The target is a transcriptional regulator from Betaproteobacteria, possibly just one domain of it: MSQSSESVVTASTSTFEKTLLVVLGEASLEKPLLKLAKLMGALGYTVHDVRGGGSWGTRDALWEADRSIELKFICAPDVAHSMANAIIANYAEHFALSLYLSPVEVLRGHKF

The starting binder is a nanobody, numbered sequentially along its chain: QVQLQESGGGLVQAGGSLRLSCAASGSGFVSLGMGWYRQAPGKEREFVATITYGGNTNYADSVKGRFTISRDNAKNTVYLQMNSLKPEDTAVYYCAVMTFNLLTAEVEYGYWGQGTQVTVSS

Computed backbone of the complex, before any changes:
Amino acid sequence: MSQSSESVVTASTSTFEKTLLVVLGEASLEKPLLKLAKLMGALGYTVHDVRGGGSWGTRDALWEADRSIELKFICAPDVAHSMANAIIANYAEHFALSLYLSPVEVLRGHKF
Amino acid sequence: QVQLQESGGGLVQAGGSLRLSCAASGSGFVSLGMGWYRQAPGKEREFVATITYGGNTNYADSVKGRFTISRDNAKNTVYLQMNSLKPEDTAVYYCAVMTFNLLTAEVEYGYWGQGTQVTVSS
Repeated sequence: MSQSSESVVTASTSTFEKTLLVVLGEASLEKPLLKLAKLMGALGYTVHDVRGGGSWGTRDALWEADRSIELKFICAPDVAHSMANAIIANYAEHFALSLYLSPVEVLRGHKF
Repeated sequence: QVQLQESGGGLVQAGGSLRLSCAASGSGFVSLGMGWYRQAPGKEREFVATITYGGNTNYADSVKGRFTISRDNAKNTVYLQMNSLKPEDTAVYYCAVMTFNLLTAEVEYGYWGQGTQVTVSS
């Protein structure tokens, strides 16, 4: 049932609505964030090495020191929002990470 | 910042059942999930069960198959259904909120309830 407003495509190309959570921060956060994602029920992720900066200086503003990473999680919207809130609650006093959420459509909903 | 209110404890005969609930309230609280610990007289507090926001559950071996933890995220409430109770289940049961420390990658229990007594008589 669930299904009066979703996109309708052929069986091989059905799309599903999910939420992308992106976290930017220092590389040392990779393992903790992956553990958090597993505990929250997120199924998968990608990680990229990145460089960035902001108005407070490159190192102090964000993910600093030597290496920064970008982690992406695609999961159910409530899971993504709960992860984002848990991350923010841990780092209310820190400026070492940034994050954002975006709606996305995926082609294999059960994998996300 | 978070307040926890447990309920459902009491006295029950061995083999009986009880259902505990724990409601969490507070501004903007965000948690990985919630759990139950218990402490019998003269013993250290021990883990009973947890459930994460995503629905993952974990149980102590001593309660597997007899206790079931569940959640209602809309009410910020967790439940512990305790069946086939034994005298050794007698303890004060504490609800706790699970938080995550990103620096240590550890689950922490930042907030605890006052506890509710469960007594199982033979």

Every structure here is computed, and every verdict on binding comes from a prediction of the interface, not from a measurement.

## Candidate 1: L102I

The starting design is our first reference, and it has no dependable pose on the target, so its residues have no known partners. L102I swaps a leucine in the binder's CDR3 loop for its isomer.

Predicted affinity decreases. The pose is still uncertain, leaving no contacts to explain why.

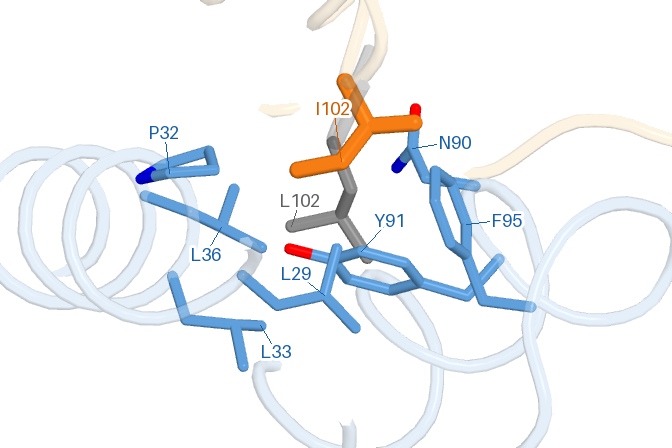
L102I near target L36, N90 and Y91, with the old side chain gray, the new one orange and target residues blue. These views use one predicted model apiece and draw its polar contacts as dashes; the text counts only contacts that most of the models share.

## Candidate 2: G54N and F100W

G54N adds a polar side chain to CDR2, while F100W enlarges an aromatic ring in CDR3.

Together they disfavor binding in the model. No reliable pose emerges, and their effects can't be separated.

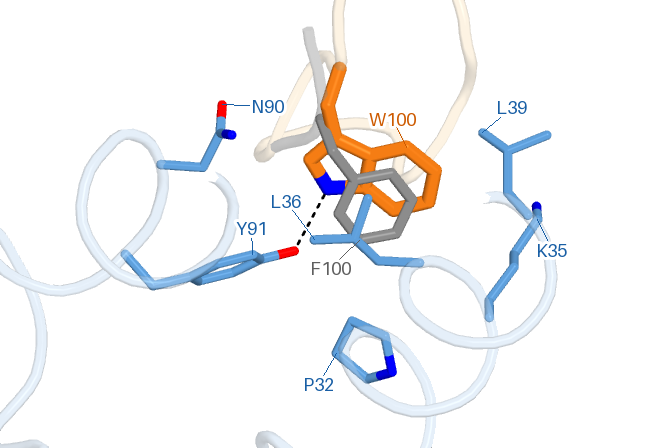
F100W with target P32, K35, L36 and L39.

## Candidate 3: L102T and A105L

Both mutations are in CDR3: position 102 becomes smaller and more polar, and 105 bulkier.

This variant is expected to lose affinity. Its placement on the target remains unresolved, and so does the cause.

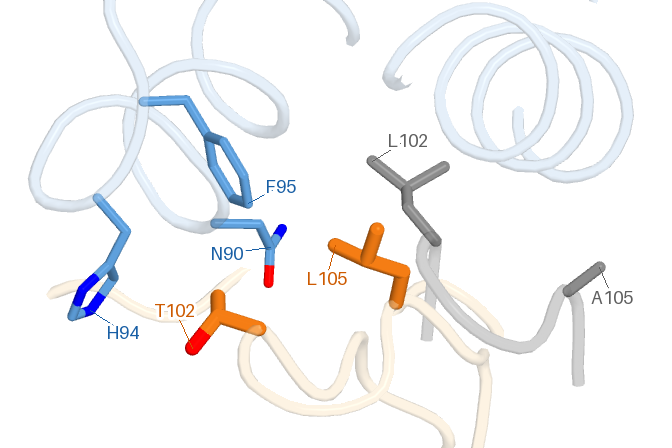
L102T and A105L near target N90, H94 and F95, with the old binder overlaid on the new pose.

## Candidate 4: Y53F and L102I

Y53F removes a hydroxyl from CDR2, alongside the isoleucine from candidate 1.

The predicted direction for binding is downward, again without a trustworthy pose. Since L102I also fares worse alone, we learn little about Y53F.

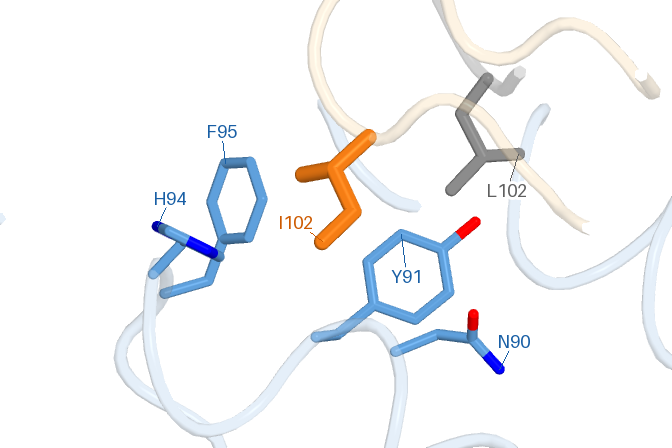
L102I near target N90, Y91, H94 and F95, with the old binder overlaid on the new pose.

## Candidate 5: T52L and L102I

Here L102I is paired with T52L, which makes CDR2 more hydrophobic.

The result is a predicted loss of affinity. The added leucine neither makes up for L102I nor settles the pose.

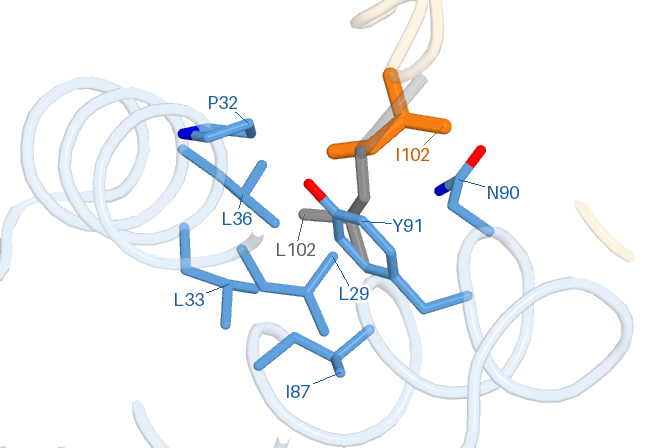
L102I with target P32, L33, L36, I87 and Y91.

## Candidate 6: L32G and N56I

L32G strips a side chain from the binder's CDR1, and N56I trades a polar group for a greasy one in CDR2.

Computed affinity falls relative to the reference. With no credible binding mode, neither mutation can be singled out.

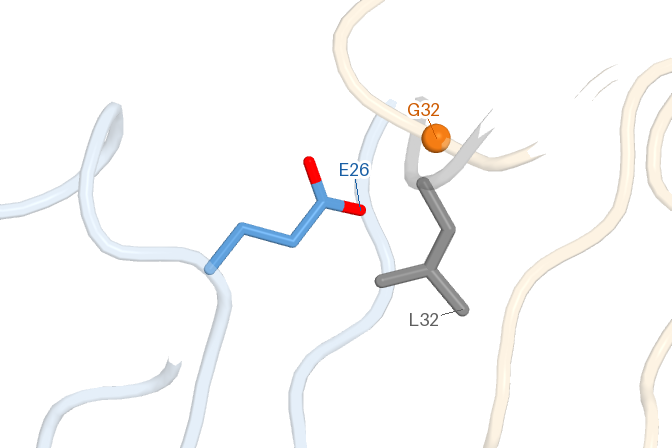
L32G near target E26, with the old binder overlaid on the new pose.

## Candidate 7: F100N

F100N replaces a CDR3 ring with a small, polar amide.

The change is predicted to disfavor binding. Losing hydrophobic surface could matter, but the pose is too uncertain to say.

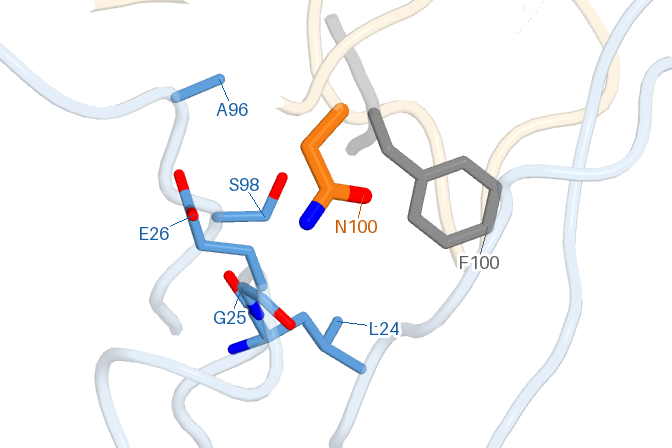
F100N near target L24, G25 and E26, with the old binder overlaid on the new pose.

## Candidate 8: G54T

G54T puts a short, branched side chain on a CDR2 glycine that has no established contacts.

This variant is predicted to gain a great deal of affinity, and it becomes the reference. The binder now has a well-defined pose, although T54 only grazes target L39, M40 and G41.

Such light contact hardly explains so large a gain. Threonine is less flexible than glycine and may steady the loop in a useful shape. Asparagine, tried here together with F100W, brought no such benefit, so simply replacing glycine may not be enough.

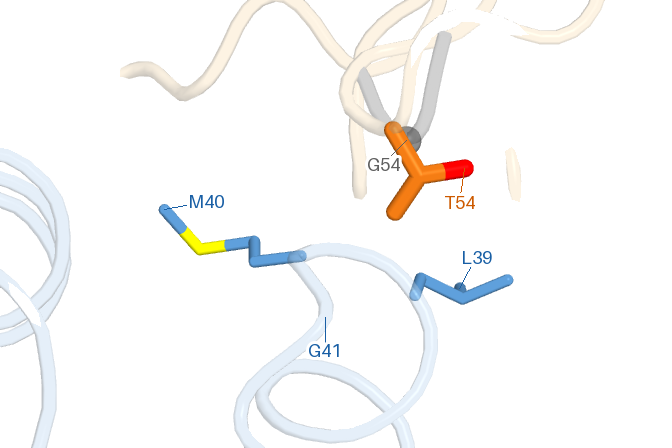
G54T beside target L39, M40 and G41, with the old binder overlaid on the new pose.

## Candidate 9: N56S and L103F

N56S shortens a CDR2 residue that has no consistent contact with the target. L103F adds a ring in CDR3, where leucine rests against target Y91.

Predicted binding moves upward, and both mutations are carried forward. S56 still has no regular partner, while F103 meets target N90 and H94 as well as Y91. Elsewhere, binder F100 picks up target P32, and binder L102 lets go of target L36.

A broad ring plausibly suits the flat side chains of Y91 and H94. That makes L103F the likelier contributor, though it is never tested alone.

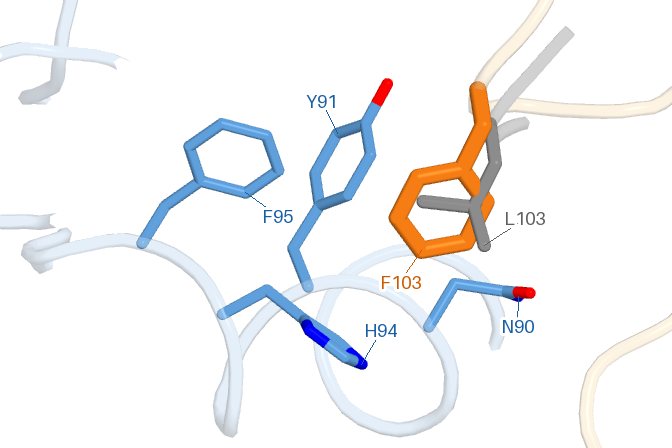
L103F with target N90, Y91, H94 and F95.

## Candidate 10: G28L and F100G

G28L adds bulk to a CDR1 glycine whose backbone hydrogen-bonds to target N90. F100G removes the ring lying across target P32, K35, L36 and L39.

The model gives a large loss of affinity, and the pose is no longer reliable. Either change could be responsible: glycine at 100 gives up a broad nonpolar contact, and leucine at 28 may distort the backbone that reaches N90.

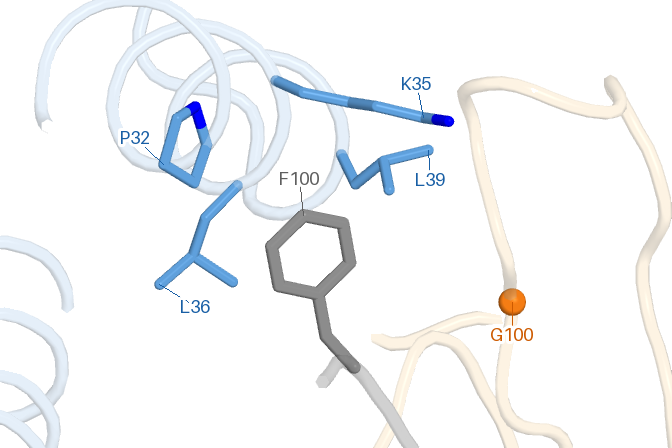
F100G with target P32, K35, L36 and L39, the variant overlaid on the earlier design's pose.

## Candidate 11: L102F

L102F enlarges a CDR3 leucine that sits against target A86, N90 and Y91 and makes a backbone hydrogen bond to Y91.

Predicted affinity increases, making this the new reference. F102 keeps all those interactions and also reaches target L36 and I87. Two contacts drop out elsewhere: binder V30 with target L36, and binder F103 with target N90.

The ring probably fills the hydrophobic space between the target's helices more completely than leucine does, enough to outweigh those losses.

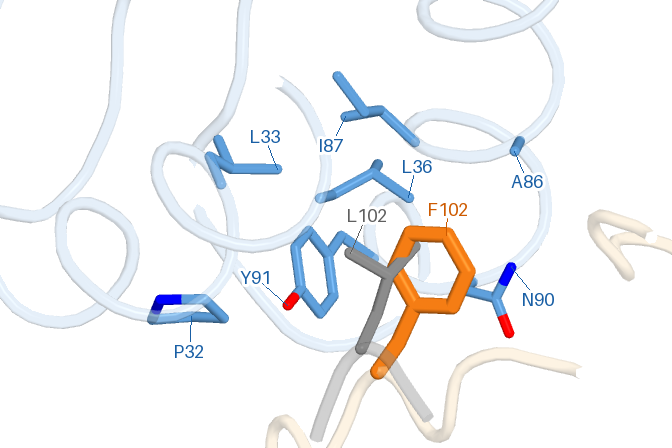
L102F among target L36, A86, I87, N90 and Y91.

## Candidate 12: F102Y

F102Y adds one hydroxyl to the ring nestled among target L36, A86, I87, N90 and Y91.

In the prediction, this strongly disfavors binding, so phenylalanine stays. Y102 retains the backbone hydrogen bond and most of its neighbors but loses I87. The hydroxyl probably lacks room or a polar partner here, and shedding its water without gaining a hydrogen bond would be costly.

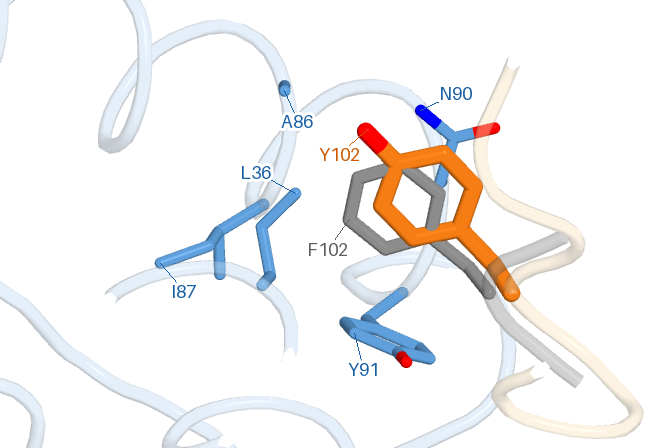
F102Y with target L36, A86, I87, N90 and Y91.

## Candidate 13: A105D

A105D introduces a negative charge into CDR3, where alanine touches target P32 and hydrogen-bonds through its backbone to target K35.

The variant is expected to lose much of its affinity and is dropped. D105 keeps both interactions, though binder F102 slips away from target I87.

The contacts explain this only partly. Aspartate forms no salt bridge with the nearby lysine, and a charge against nonpolar proline may be uncomfortable enough to shift the loop.

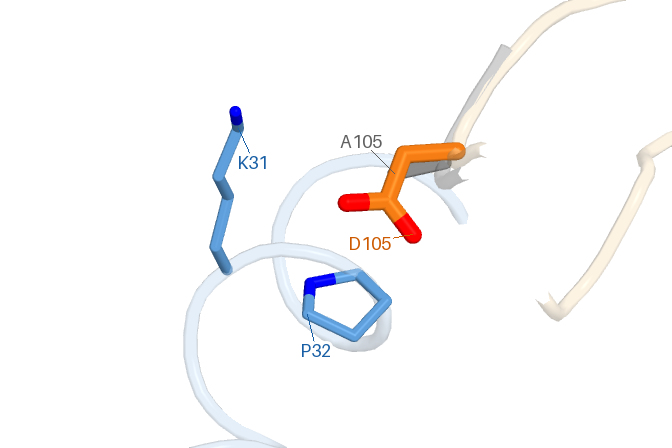
A105D near target K31 and P32.

## Candidate 14: L32F and F102R

L32F enlarges a CDR1 residue that leans on target L39. F102R puts a positive charge in place of the ring between target L36 and I87.

Predicted binding goes sharply downward, and the reference is unchanged. Binder F32 touches target L36, L39 and M40. R102, however, keeps only N90 and Y91, including the backbone bond, and gives up L36, A86 and I87.

The rest of the interface rearranges too. Binder F100 trades target K35 for Y91, and binder V107 gains target L39. Binder G28 loses its bond to N90, and binder V30 leaves M40. Arginine's poor match to a hydrophobic site is a likely cause, but L32F may contribute.

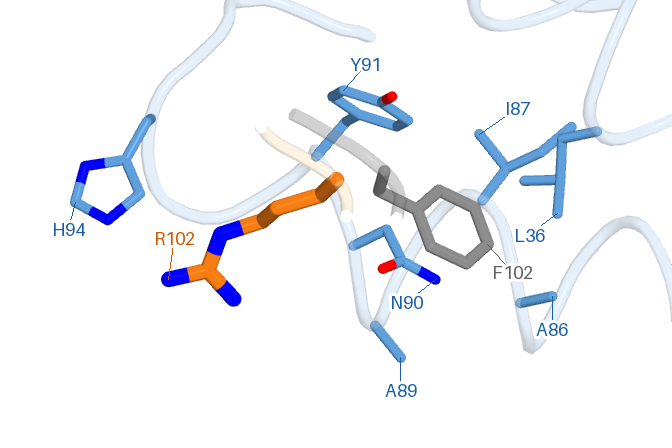
F102R with target L36, A86, I87, N90 and Y91.

## Candidate 15: G28Q and F100V

G28Q places a long polar side chain on the glycine bonded to target N90. F100V shrinks the ring covering target P32, K35, L36 and L39.

A large affinity loss is predicted, and the defined pose disappears. Valine may be too short to span that patch, or glutamine may disturb CDR1. As in candidate 10, the two explanations can't be told apart.

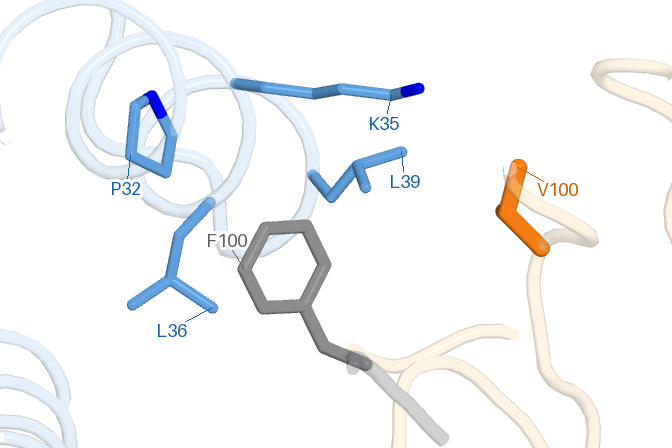
F100V with target P32, K35, L36 and L39, the variant overlaid on the earlier design's pose.

## Candidate 16: G28K and F102L

G28K puts lysine at the same N90-bonded glycine. F102L returns to leucine at the position touching target L36, A86, I87, N90 and Y91.

Computed affinity drops steeply, with no dependable pose left. This sequence differs from candidate 9 only by G28K, and candidate 9 has a clear pose, so the lysine accounts for its disappearance. Position 28 may need glycine's small size or backbone freedom.

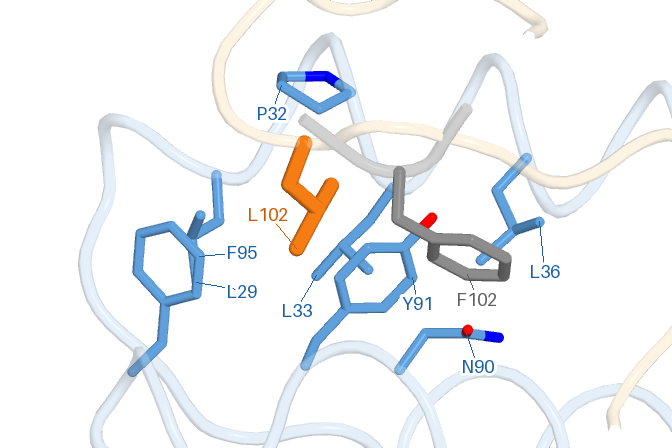
F102L with target P32, L33, L36, N90 and Y91.

## What this target wants

The best design is candidate 11, which carries G54T, N56S, L102F and L103F and is predicted to bind far better than the start: QVQLQESGGGLVQAGGSLRLSCAASGSGFVSLGMGWYRQAPGKEREFVATITYTGSTNYADSVKGRFTISRDNAKNTVYLQMNSLKPEDTAVYYCAVMTFNFFTAEVEYGYWGQGTQVTVSS

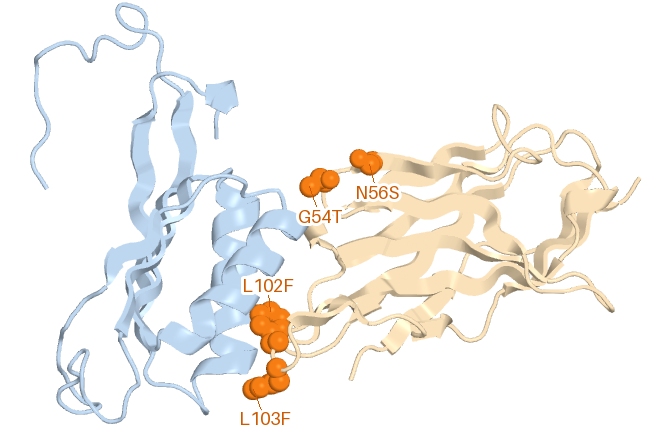
The final complex, with the target pale blue, the binder pale orange and side chains that differ from the start as orange spheres.

The predictions favor a largely hydrophobic interface on the target's helices, carried by three CDR3 phenylalanines. Binder F100 covers target P32, K35, L36 and L39. F102 fits among target L36, A86, I87, N90 and Y91, and F103 lies against Y91 and H94. The evidence is clearest at 102, where phenylalanine outperforms both leucine and tyrosine.

Binder V30, L32 and Y53 add nonpolar contact with target L39 and M40. Polar links complete the site: backbone hydrogen bonds run from binder G28 to target N90, F102 to Y91 and A105 to K35. Binder Y53 also hydrogen-bonds to target S82, and binder E106 forms a salt bridge with K35.

The models favor threonine at binder position 54 despite its minimal contact, along with glycine at 28 and alanine at 105. They argue against a hydroxyl on the ring at 102, aspartate at 105 and lysine at 28. More tentatively, since the evidence comes from paired mutations or uncertain poses, they also discourage a charge at 102, other large side chains at 28 and shrinking the ring at 100.